# Substitution analysis of a minibinder against integration host factor subunit beta

A protein surface that mixes nonpolar and charged groups poses a chemical problem: a binder must complement its shape while compensating for the water displaced from polar atoms. Here that surface belonged to integration host factor subunit beta from Betaproteobacteria, and the binder was a helical miniprotein of 93 residues. All structures and binding effects were inferred by computation, not measured.

Target sequence: MTKSELIARLAARFPQLVAKDADYAVKMVIDAMSEALARGDRIEIRGFGSFALNYRPPRVGRNPKSGDKVLVPEKYVPHFKAGKELRERVDIAG

Starting binder sequence: SELEEDNRKLMSMMFNFFTRLEEKAIATGYDKKKYMEIVESFKLFYLILFLVNEKIAKSKSPKEKRELRAFKRKLEKALAEASEAILEEVANQ

This is the structural model for those sequences.
Amino acid sequence: MTKSELIARLAARFPQLVAKDADYAVKMVIDAMSEALARGDRIEIRGFGSFALNYRPPRVGRNPKSGDKVLVPEKYVPHFKAGKELRERVDIAG
Amino acid sequence: SELEEDNRKLMSMMFNFFTRLEEKAIATGYDKKKYMEIVESFKLFYLILFLVNEKIAKSKSPKEKRELRAFKRKLEKALAEASEAILEEVANQ
Repeated sequence: MTKSELIARLAARFPQLVAKDADYAVKMVIDAMSEALARGDRIEIRGFGSFALNYRPPRVGRNPKSGDKVLVPEKYVPHFKAGKELRERVDIAG
Repeated sequence: SELEEDNRKLMSMMFNFFTRLEEKAIATGYDKKKYMEIVESFKLFYLILFLVNEKIAKSKSPKEKRELRAFKRKLEKALAEASEAILEEVANQ
């Protein structure tokens, strides 16, 4: 998922958010992920847990039904790991 | 501190939302793929709010703090409206 696709998905799911604000929000996430990757860390939220957006760079893949080459765009995959306090309150994954 | 209080409130909102979402998705047999897409989108939105809280706390500029708080209010309104809409969608199938 490209930056533009991420902005578009955010705007589609949260339609009250104008495109300018969605763009700013996504930029904040990308900047935070870049800083965390540079340190080898996750985005830590005190008293809560950690967030990561796993960046998947662009690659060439295959359509599993046709076998045709397909450009697979970059993708951001969010992962949440609950902190100790939250896990003790909740018996579910994130 | 203000950051800890804001994050505690946000954490409580997030917990309540995902608990309700899961309960409704189970009750209606909501499509698992669509459910996971909703979860990923809302996790991203909550992450954005946590980042805004941290940015407000780190800022030394009163002007920047005011702008970030205004932005936060826009995000909170969007989240509240989208949360109600999606919970209703999932509950009705």

Each step was compared with the parent, the best design up to that point. Residues belong to the binder unless identified as the target's.

## Step 1

When Phe15Val, Lys55Leu, Ala78His and Glu81Leu were introduced, predicted binding was weakened. In the parent, Phe15 lay against target Val90 and Glu81 hydrogen-bonded to target Gln16, a bond that a leucine side chain cannot make. The variant could not be placed reliably on the target, so the cause remained uncertain. The starting design was kept.

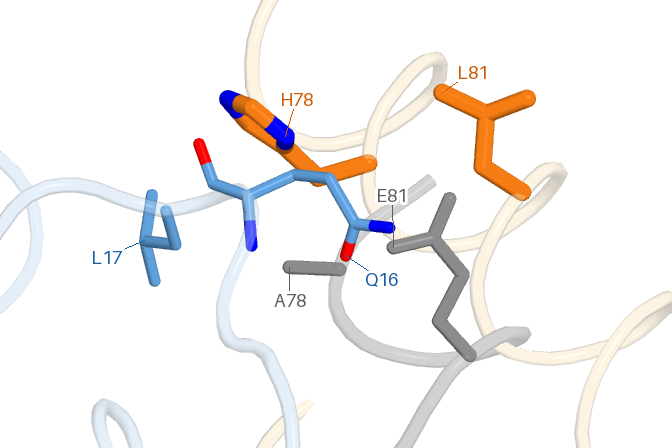
Ala78His and Glu81Leu near target Gln16 and Leu17, with old side chains gray, new ones orange and target residues blue. These views use one predicted model apiece and draw its polar contacts as dashes; the text follows the consensus of the predictions, so the two can differ.

## Step 2

Glu40Gln and Lys43Ala seemed to leave predicted affinity higher. Lys43 had rested on target Phe80, whereas alanine met target Phe48 as well, suggesting that a small nonpolar group suited this aromatic patch better than a charged one. Residue 40 stayed peripheral, grazing target Arg9 instead of target Pro78. Phe18 gained contact with target Leu86 and Val90, while Phe15 exchanged target Val90 for Glu85. Both substitutions were carried forward.

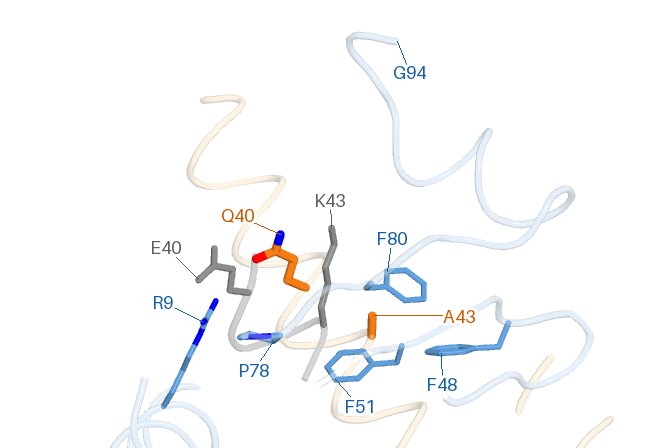
Lys43Ala and Glu40Gln with target Arg9, Phe48, Phe51, Pro78 and Phe80.

## Step 3

In the variant carrying Tyr35His, Glu37His and Ser41Tyr, modelled recognition of the target was poorer. His35 lost the tyrosine's hydrogen bond to the backbone of target Arg89 and its packing against target Val90 and Ile92. This may have outweighed the wider reach of Tyr41, which added target Met1, Leu6 and Arg9. Residue 37 remained marginal, and the parent was retained.

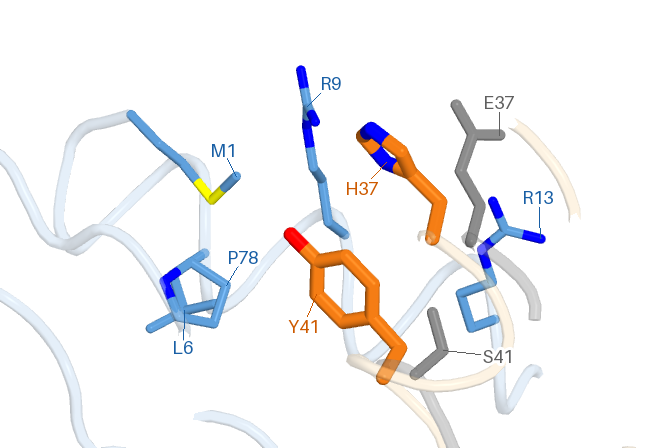
Ser41Tyr and Glu37His with target Met1, Leu6, Arg9 and Arg13.

## Step 4

Met14Ala, Glu22Arg and Tyr46Phe appeared to improve predicted binding greatly. Glu22 had simply leaned on target Arg89; arginine also reached target Val90 and Ile92 and hydrogen-bonded to the backbone of target Glu88 and Asp91. Its long side chain plausibly supplied donors that glutamate lacked. Phe46 settled against target Phe48, which the more polar tyrosine had only brushed, and Ala14 kept that same partner while losing target Leu86. All three entered the parent, their individual contributions unresolved.

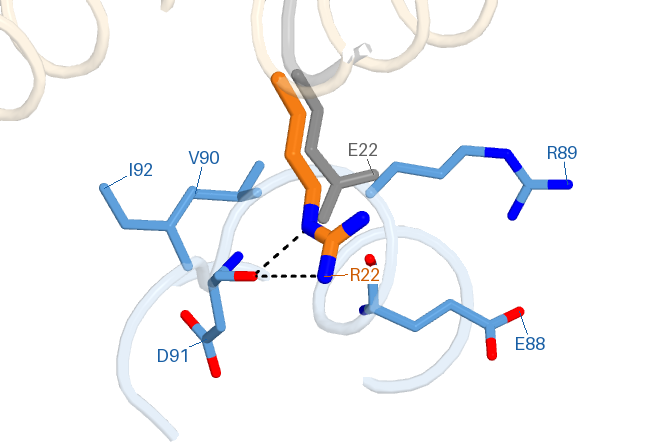
Glu22Arg beside target Glu88, Arg89, Val90, Asp91 and Ile92.

## Step 5

When Phe18Tyr, Ile48Phe and Ile86Gln were placed in the parent, computed binding was greatly weakened. The contacts alone did not explain this: Tyr18 and the new Phe48 kept the old partners, adding target Arg89 and Val26 respectively, and Gln86 hydrogen-bonded to target Arg13. A partly buried hydroxyl at 18 or crowding at 48 was a possible cause. The variant was discarded.

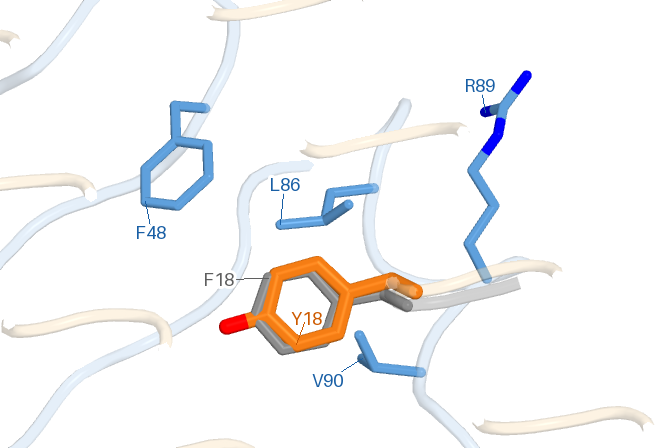
Phe18Tyr among target Phe48, Leu86, Arg89 and Val90.

## Step 6

Lys32Pro, Ser41Asp, Val52Thr and Pro62Lys together left expected affinity higher. Where serine had merely contacted target Arg13, Asp41 formed salt bridges with target Arg9 and Arg13, so charge complementarity probably contributed. Pro32 made firmer contact with target Ile92, Thr52 largely withdrew from target Met28, and residue 62 had no stable target partner in either form. This variant became the parent.

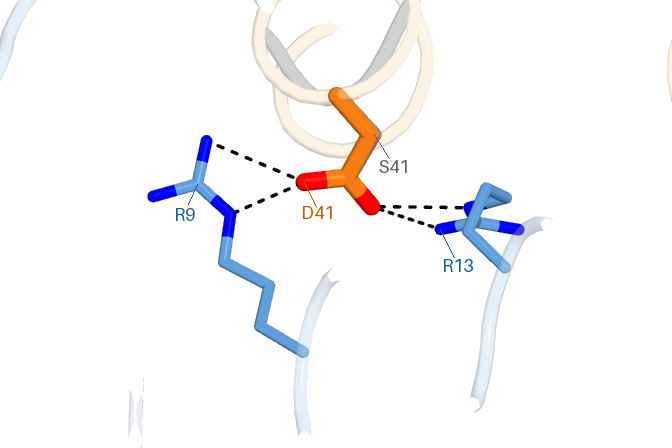
Ser41Asp with target Arg9 and Arg13.

## Step 7

In the Phe15Tyr, Phe42Asp, Glu81Asp and Ile86Lys variant, predicted recognition was much poorer. Asp42 gave up aromatic packing against target Phe14 and paired with target Arg13, which lost its salt bridge to Asp41. Lys86 brought a positive charge near that arginine, and the shorter Asp81 no longer hydrogen-bonded to target Gln16. A new bond from Tyr15 to the backbone of target Gly47 apparently did not compensate. The parent stood.

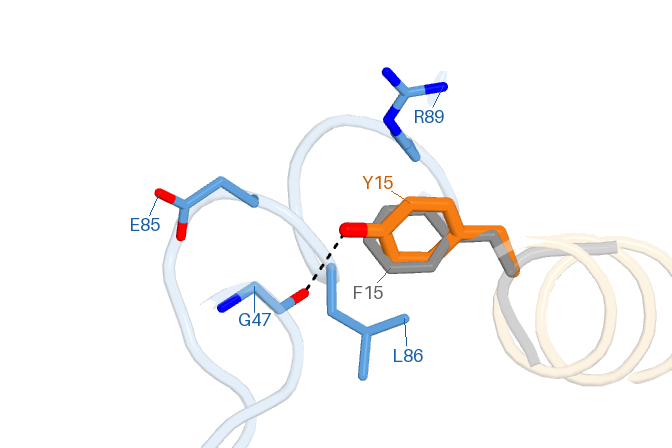
Phe15Tyr with target Gly47, Glu85, Leu86 and Arg89.

## Step 8

Thr19Ser, Glu37Asp and Gln40Met appeared to impair modelled binding. Met40 spread across target Pro78, His79 and Phe80 but lacked the glutamine's hydrogen bond to the backbone of target Phe80, and Phe45 lost target Leu10. These losses may have dominated, although Ser19 preserved the bond to target Arg89 and Asp37 gained a salt bridge with target Arg9. None was kept.

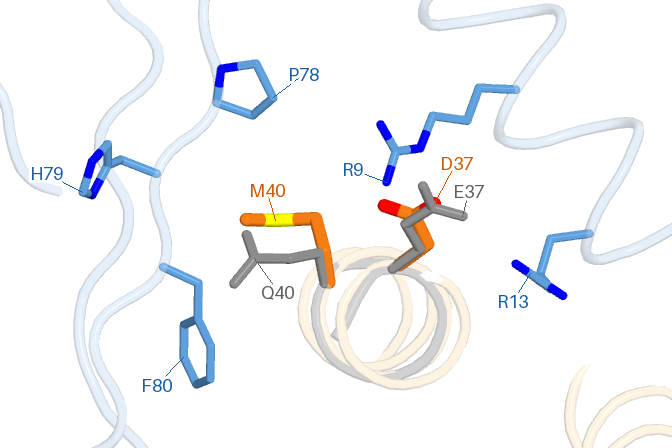
Gln40Met and Glu37Asp with target Arg9, Arg13, Pro78, His79 and Phe80.

## Step 9

When Glu37Gln and Ile48Lys were introduced, predicted binding fell sharply. Ile48 had fitted against target Leu10, Ala25 and Val29; lysine lay against target Met28 and Val29 instead. Placing a charge in this nonpolar region was the likely cost, despite a new hydrogen bond from Gln37 to target Arg9. The parent was unchanged.

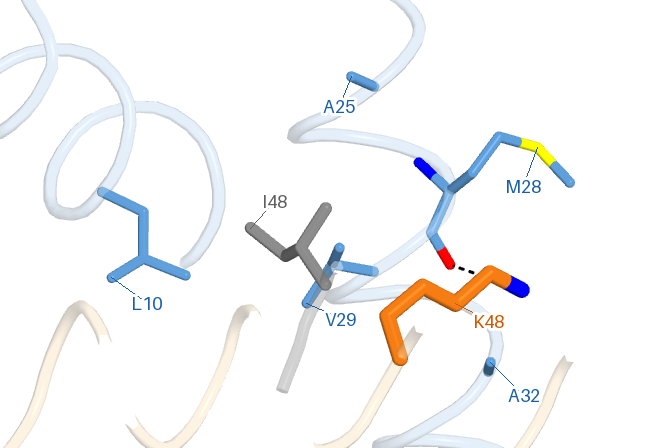
Ile48Lys among target Leu10, Ala25, Met28, Val29 and Ala32.

## Step 10

Phe18Ser, Ile26Trp and Asp41Trp seemed to leave computed affinity far lower. Ser18 touched only target Arg89, abandoning the ring's contacts with target Phe48, Leu86 and Val90, and Trp26 lost target Ile92. Trp41 covered target Leu6, Arg9, Leu10 and Arg13 but could not form salt bridges. Both lost packing and lost charge pairing probably mattered, and the variant was dropped.

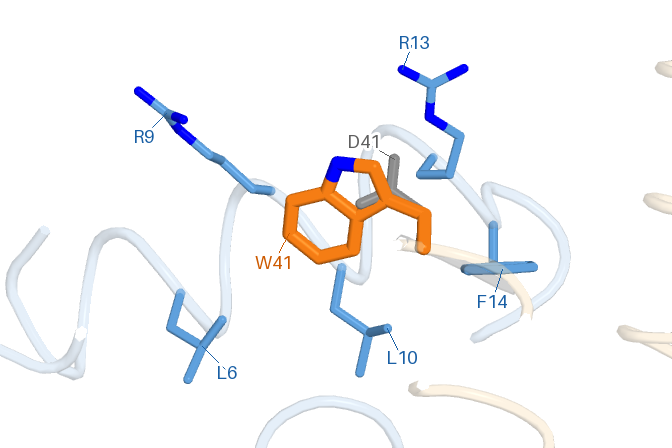
Asp41Trp with target Leu6, Arg9, Leu10, Arg13 and Phe14.

## Step 11

With Tyr35Leu, Asp41Trp and Ala78Trp, modelled recognition was much poorer. This time Trp41 replaced the salt bridges with no lasting contact at all. Leu35 kept target Ile92 but lost packing and a backbone hydrogen bond at target Val90, while residue 78 switched from target Leu17 to Phe14. Phe42 lost target Arg13 and Phe14, perhaps displaced by the added bulk. The parent was retained.

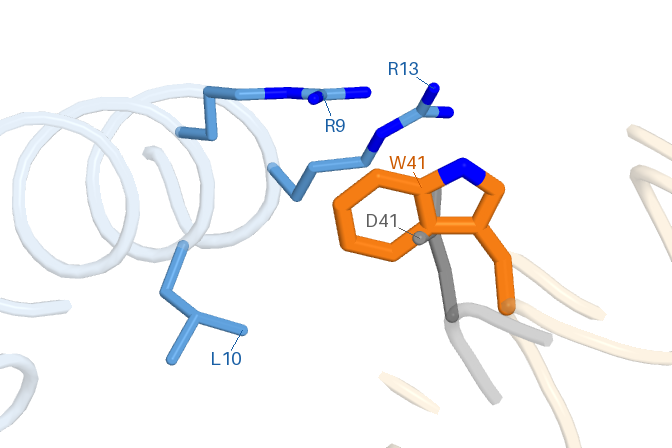
Asp41Trp with target Arg9, Leu10 and Arg13.

## Step 12

Phe18Tyr, Gln40Glu and Phe45Leu appeared to impair predicted binding severely. Glu40 traded the backbone hydrogen bond at target Phe80 for a salt bridge with target Arg9, and the smaller Leu45 held target Phe14 but no longer reached target Leu10. Tyr18 behaved as in step 5, which cast further suspicion on its hydroxyl without isolating it. None was carried forward.

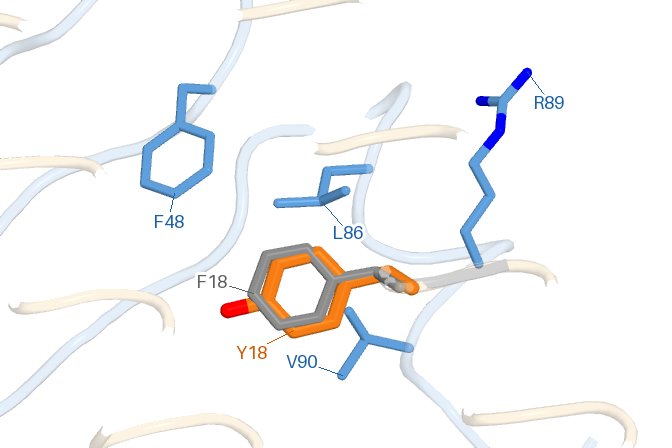
Phe18Tyr with target Phe48, Leu86, Arg89 and Val90.

## Step 13

When Ile38Tyr and Val39Phe were introduced, computed binding was weakened. Tyr38 engaged target Arg13 more fully, and Phe39 reached target Phe80 as well as Val90. However, Ala43 lost target Phe48 and Leu68 lost target Tyr24, suggesting that the larger rings disturbed the fit elsewhere. The parent stood.

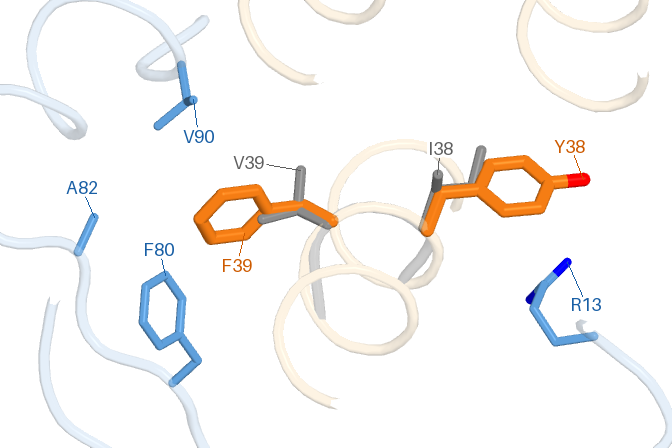
Val39Phe and Ile38Tyr with target Arg13, Phe80, Ala82 and Val90.

## Step 14

Val39Leu, Asp41Tyr, Phe50Ile and Leu68Phe left expected affinity far lower. Tyr41 lay against target Arg9 and Arg13 without balancing their charge, and Ile50 kept target Ile45 but lost target Phe48. These changes probably outweighed a new salt bridge from Glu37 to target Arg13. Leu39 added target Phe80, and Phe68 stayed on target Tyr24. The variant was discarded.

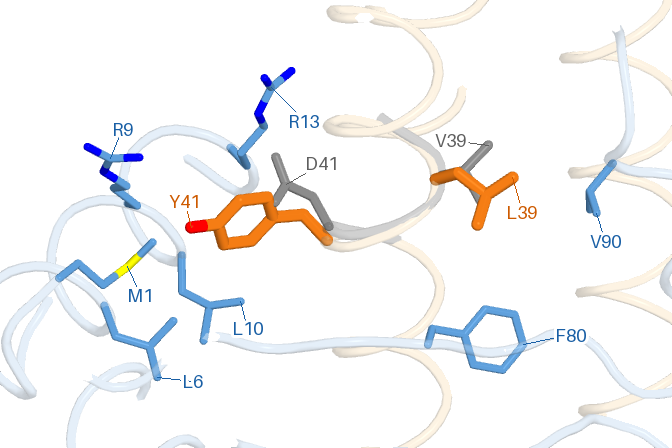
Asp41Tyr and Val39Leu with target Arg9, Arg13, Phe80 and Val90.

## Step 15

In the Phe15Asn, Leu51Val and Thr52Ile variant, predicted recognition was poorer. Asn15 hydrogen-bonded to target Arg89 but surrendered the ring's contacts with target Glu85 and Leu86. Val51 shifted from target Met28 to Val29 as Ile52 took up that methionine. Reduced packing at 15 may have contributed, as may the loss of the bond between Gln40 and target Phe80. The parent was kept.

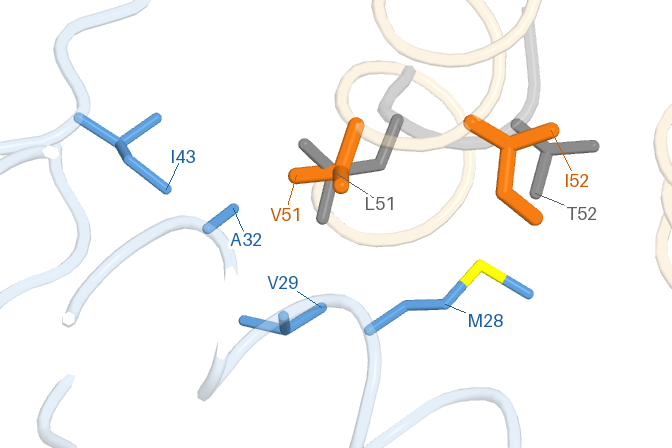
Leu51Val and Thr52Ile with target Met28, Val29, Ala32 and Ile43.

## Step 16

Phe15Leu, Arg22Lys, Gln40Met and Glu81Ala appeared to impair modelled binding. Leu15 kept the ring's partners, and Lys22 preserved the backbone hydrogen bonds while losing target Val90. Met40 and Ala81 still touched target Phe80 and Gln16, respectively, but no longer hydrogen-bonded to them, a plausible source of the decline. Phe18 and Ala43 also lost target Phe48. The substitutions were not adopted.

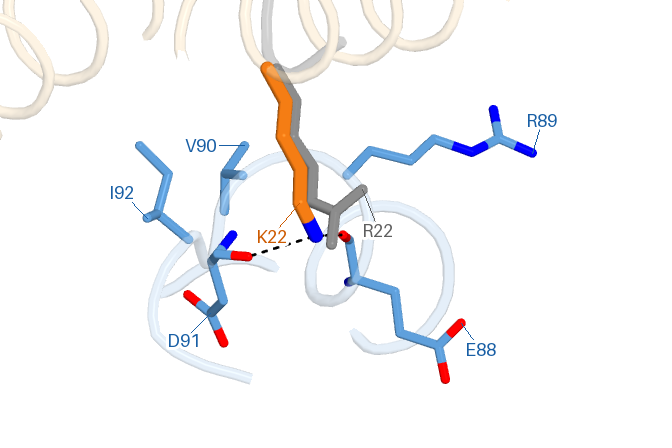
Arg22Lys beside target Glu88, Arg89, Val90, Asp91 and Ile92.

## The best design and the preferences of the site

The step 6 variant ranked best, with a confidently modelled interface and predicted binding far better than that of the start. It carried Met14Ala, Glu22Arg, Lys32Pro, Glu40Gln, Ser41Asp, Lys43Ala, Tyr46Phe, Val52Thr and Pro62Lys.

Final binder sequence: SELEEDNRKLMSMAFNFFTRLREKAIATGYDPKKYMEIVQDFALFFLILFLTNEKIAKSKSKKEKRELRAFKRKLEKALAEASEAILEEVANQ

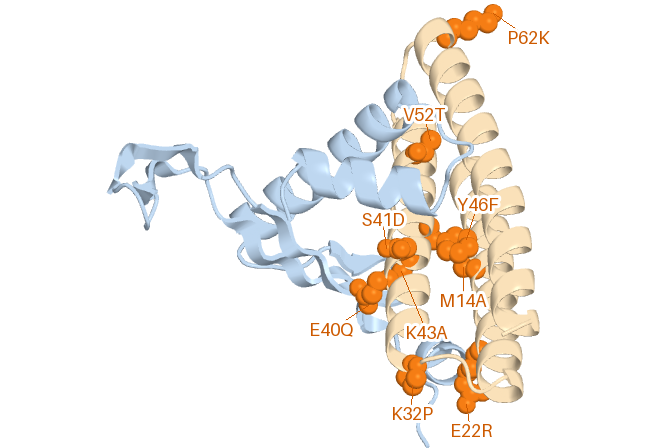
The final complex, with the target pale blue, the binder pale orange and side chains that differ from the start as orange spheres.

Because substitutions always came in groups, preferences at single positions remained inferences. The predictions favored a nonpolar center: Phe18, Phe46 and Phe50 around target Phe48, a small Ala43 against target Phe48, Phe51 and Phe80, Phe42 and Phe45 on target Phe14, and an aliphatic Ile48 among target Leu10, Ala25 and Val29. Phe15 extended this surface over target Leu86.

Around that center, they favored an acid at 41 for target Arg9 and Arg13, donors to the target backbone at Arg22, Tyr35 and Gln40, and Glu81 within hydrogen-bonding reach of target Gln16. They disfavored variants with polar groups at 18, charge at 42, 43 or 48, or aromatic bulk at 39, 41 or 48, even when those side chains made new contacts.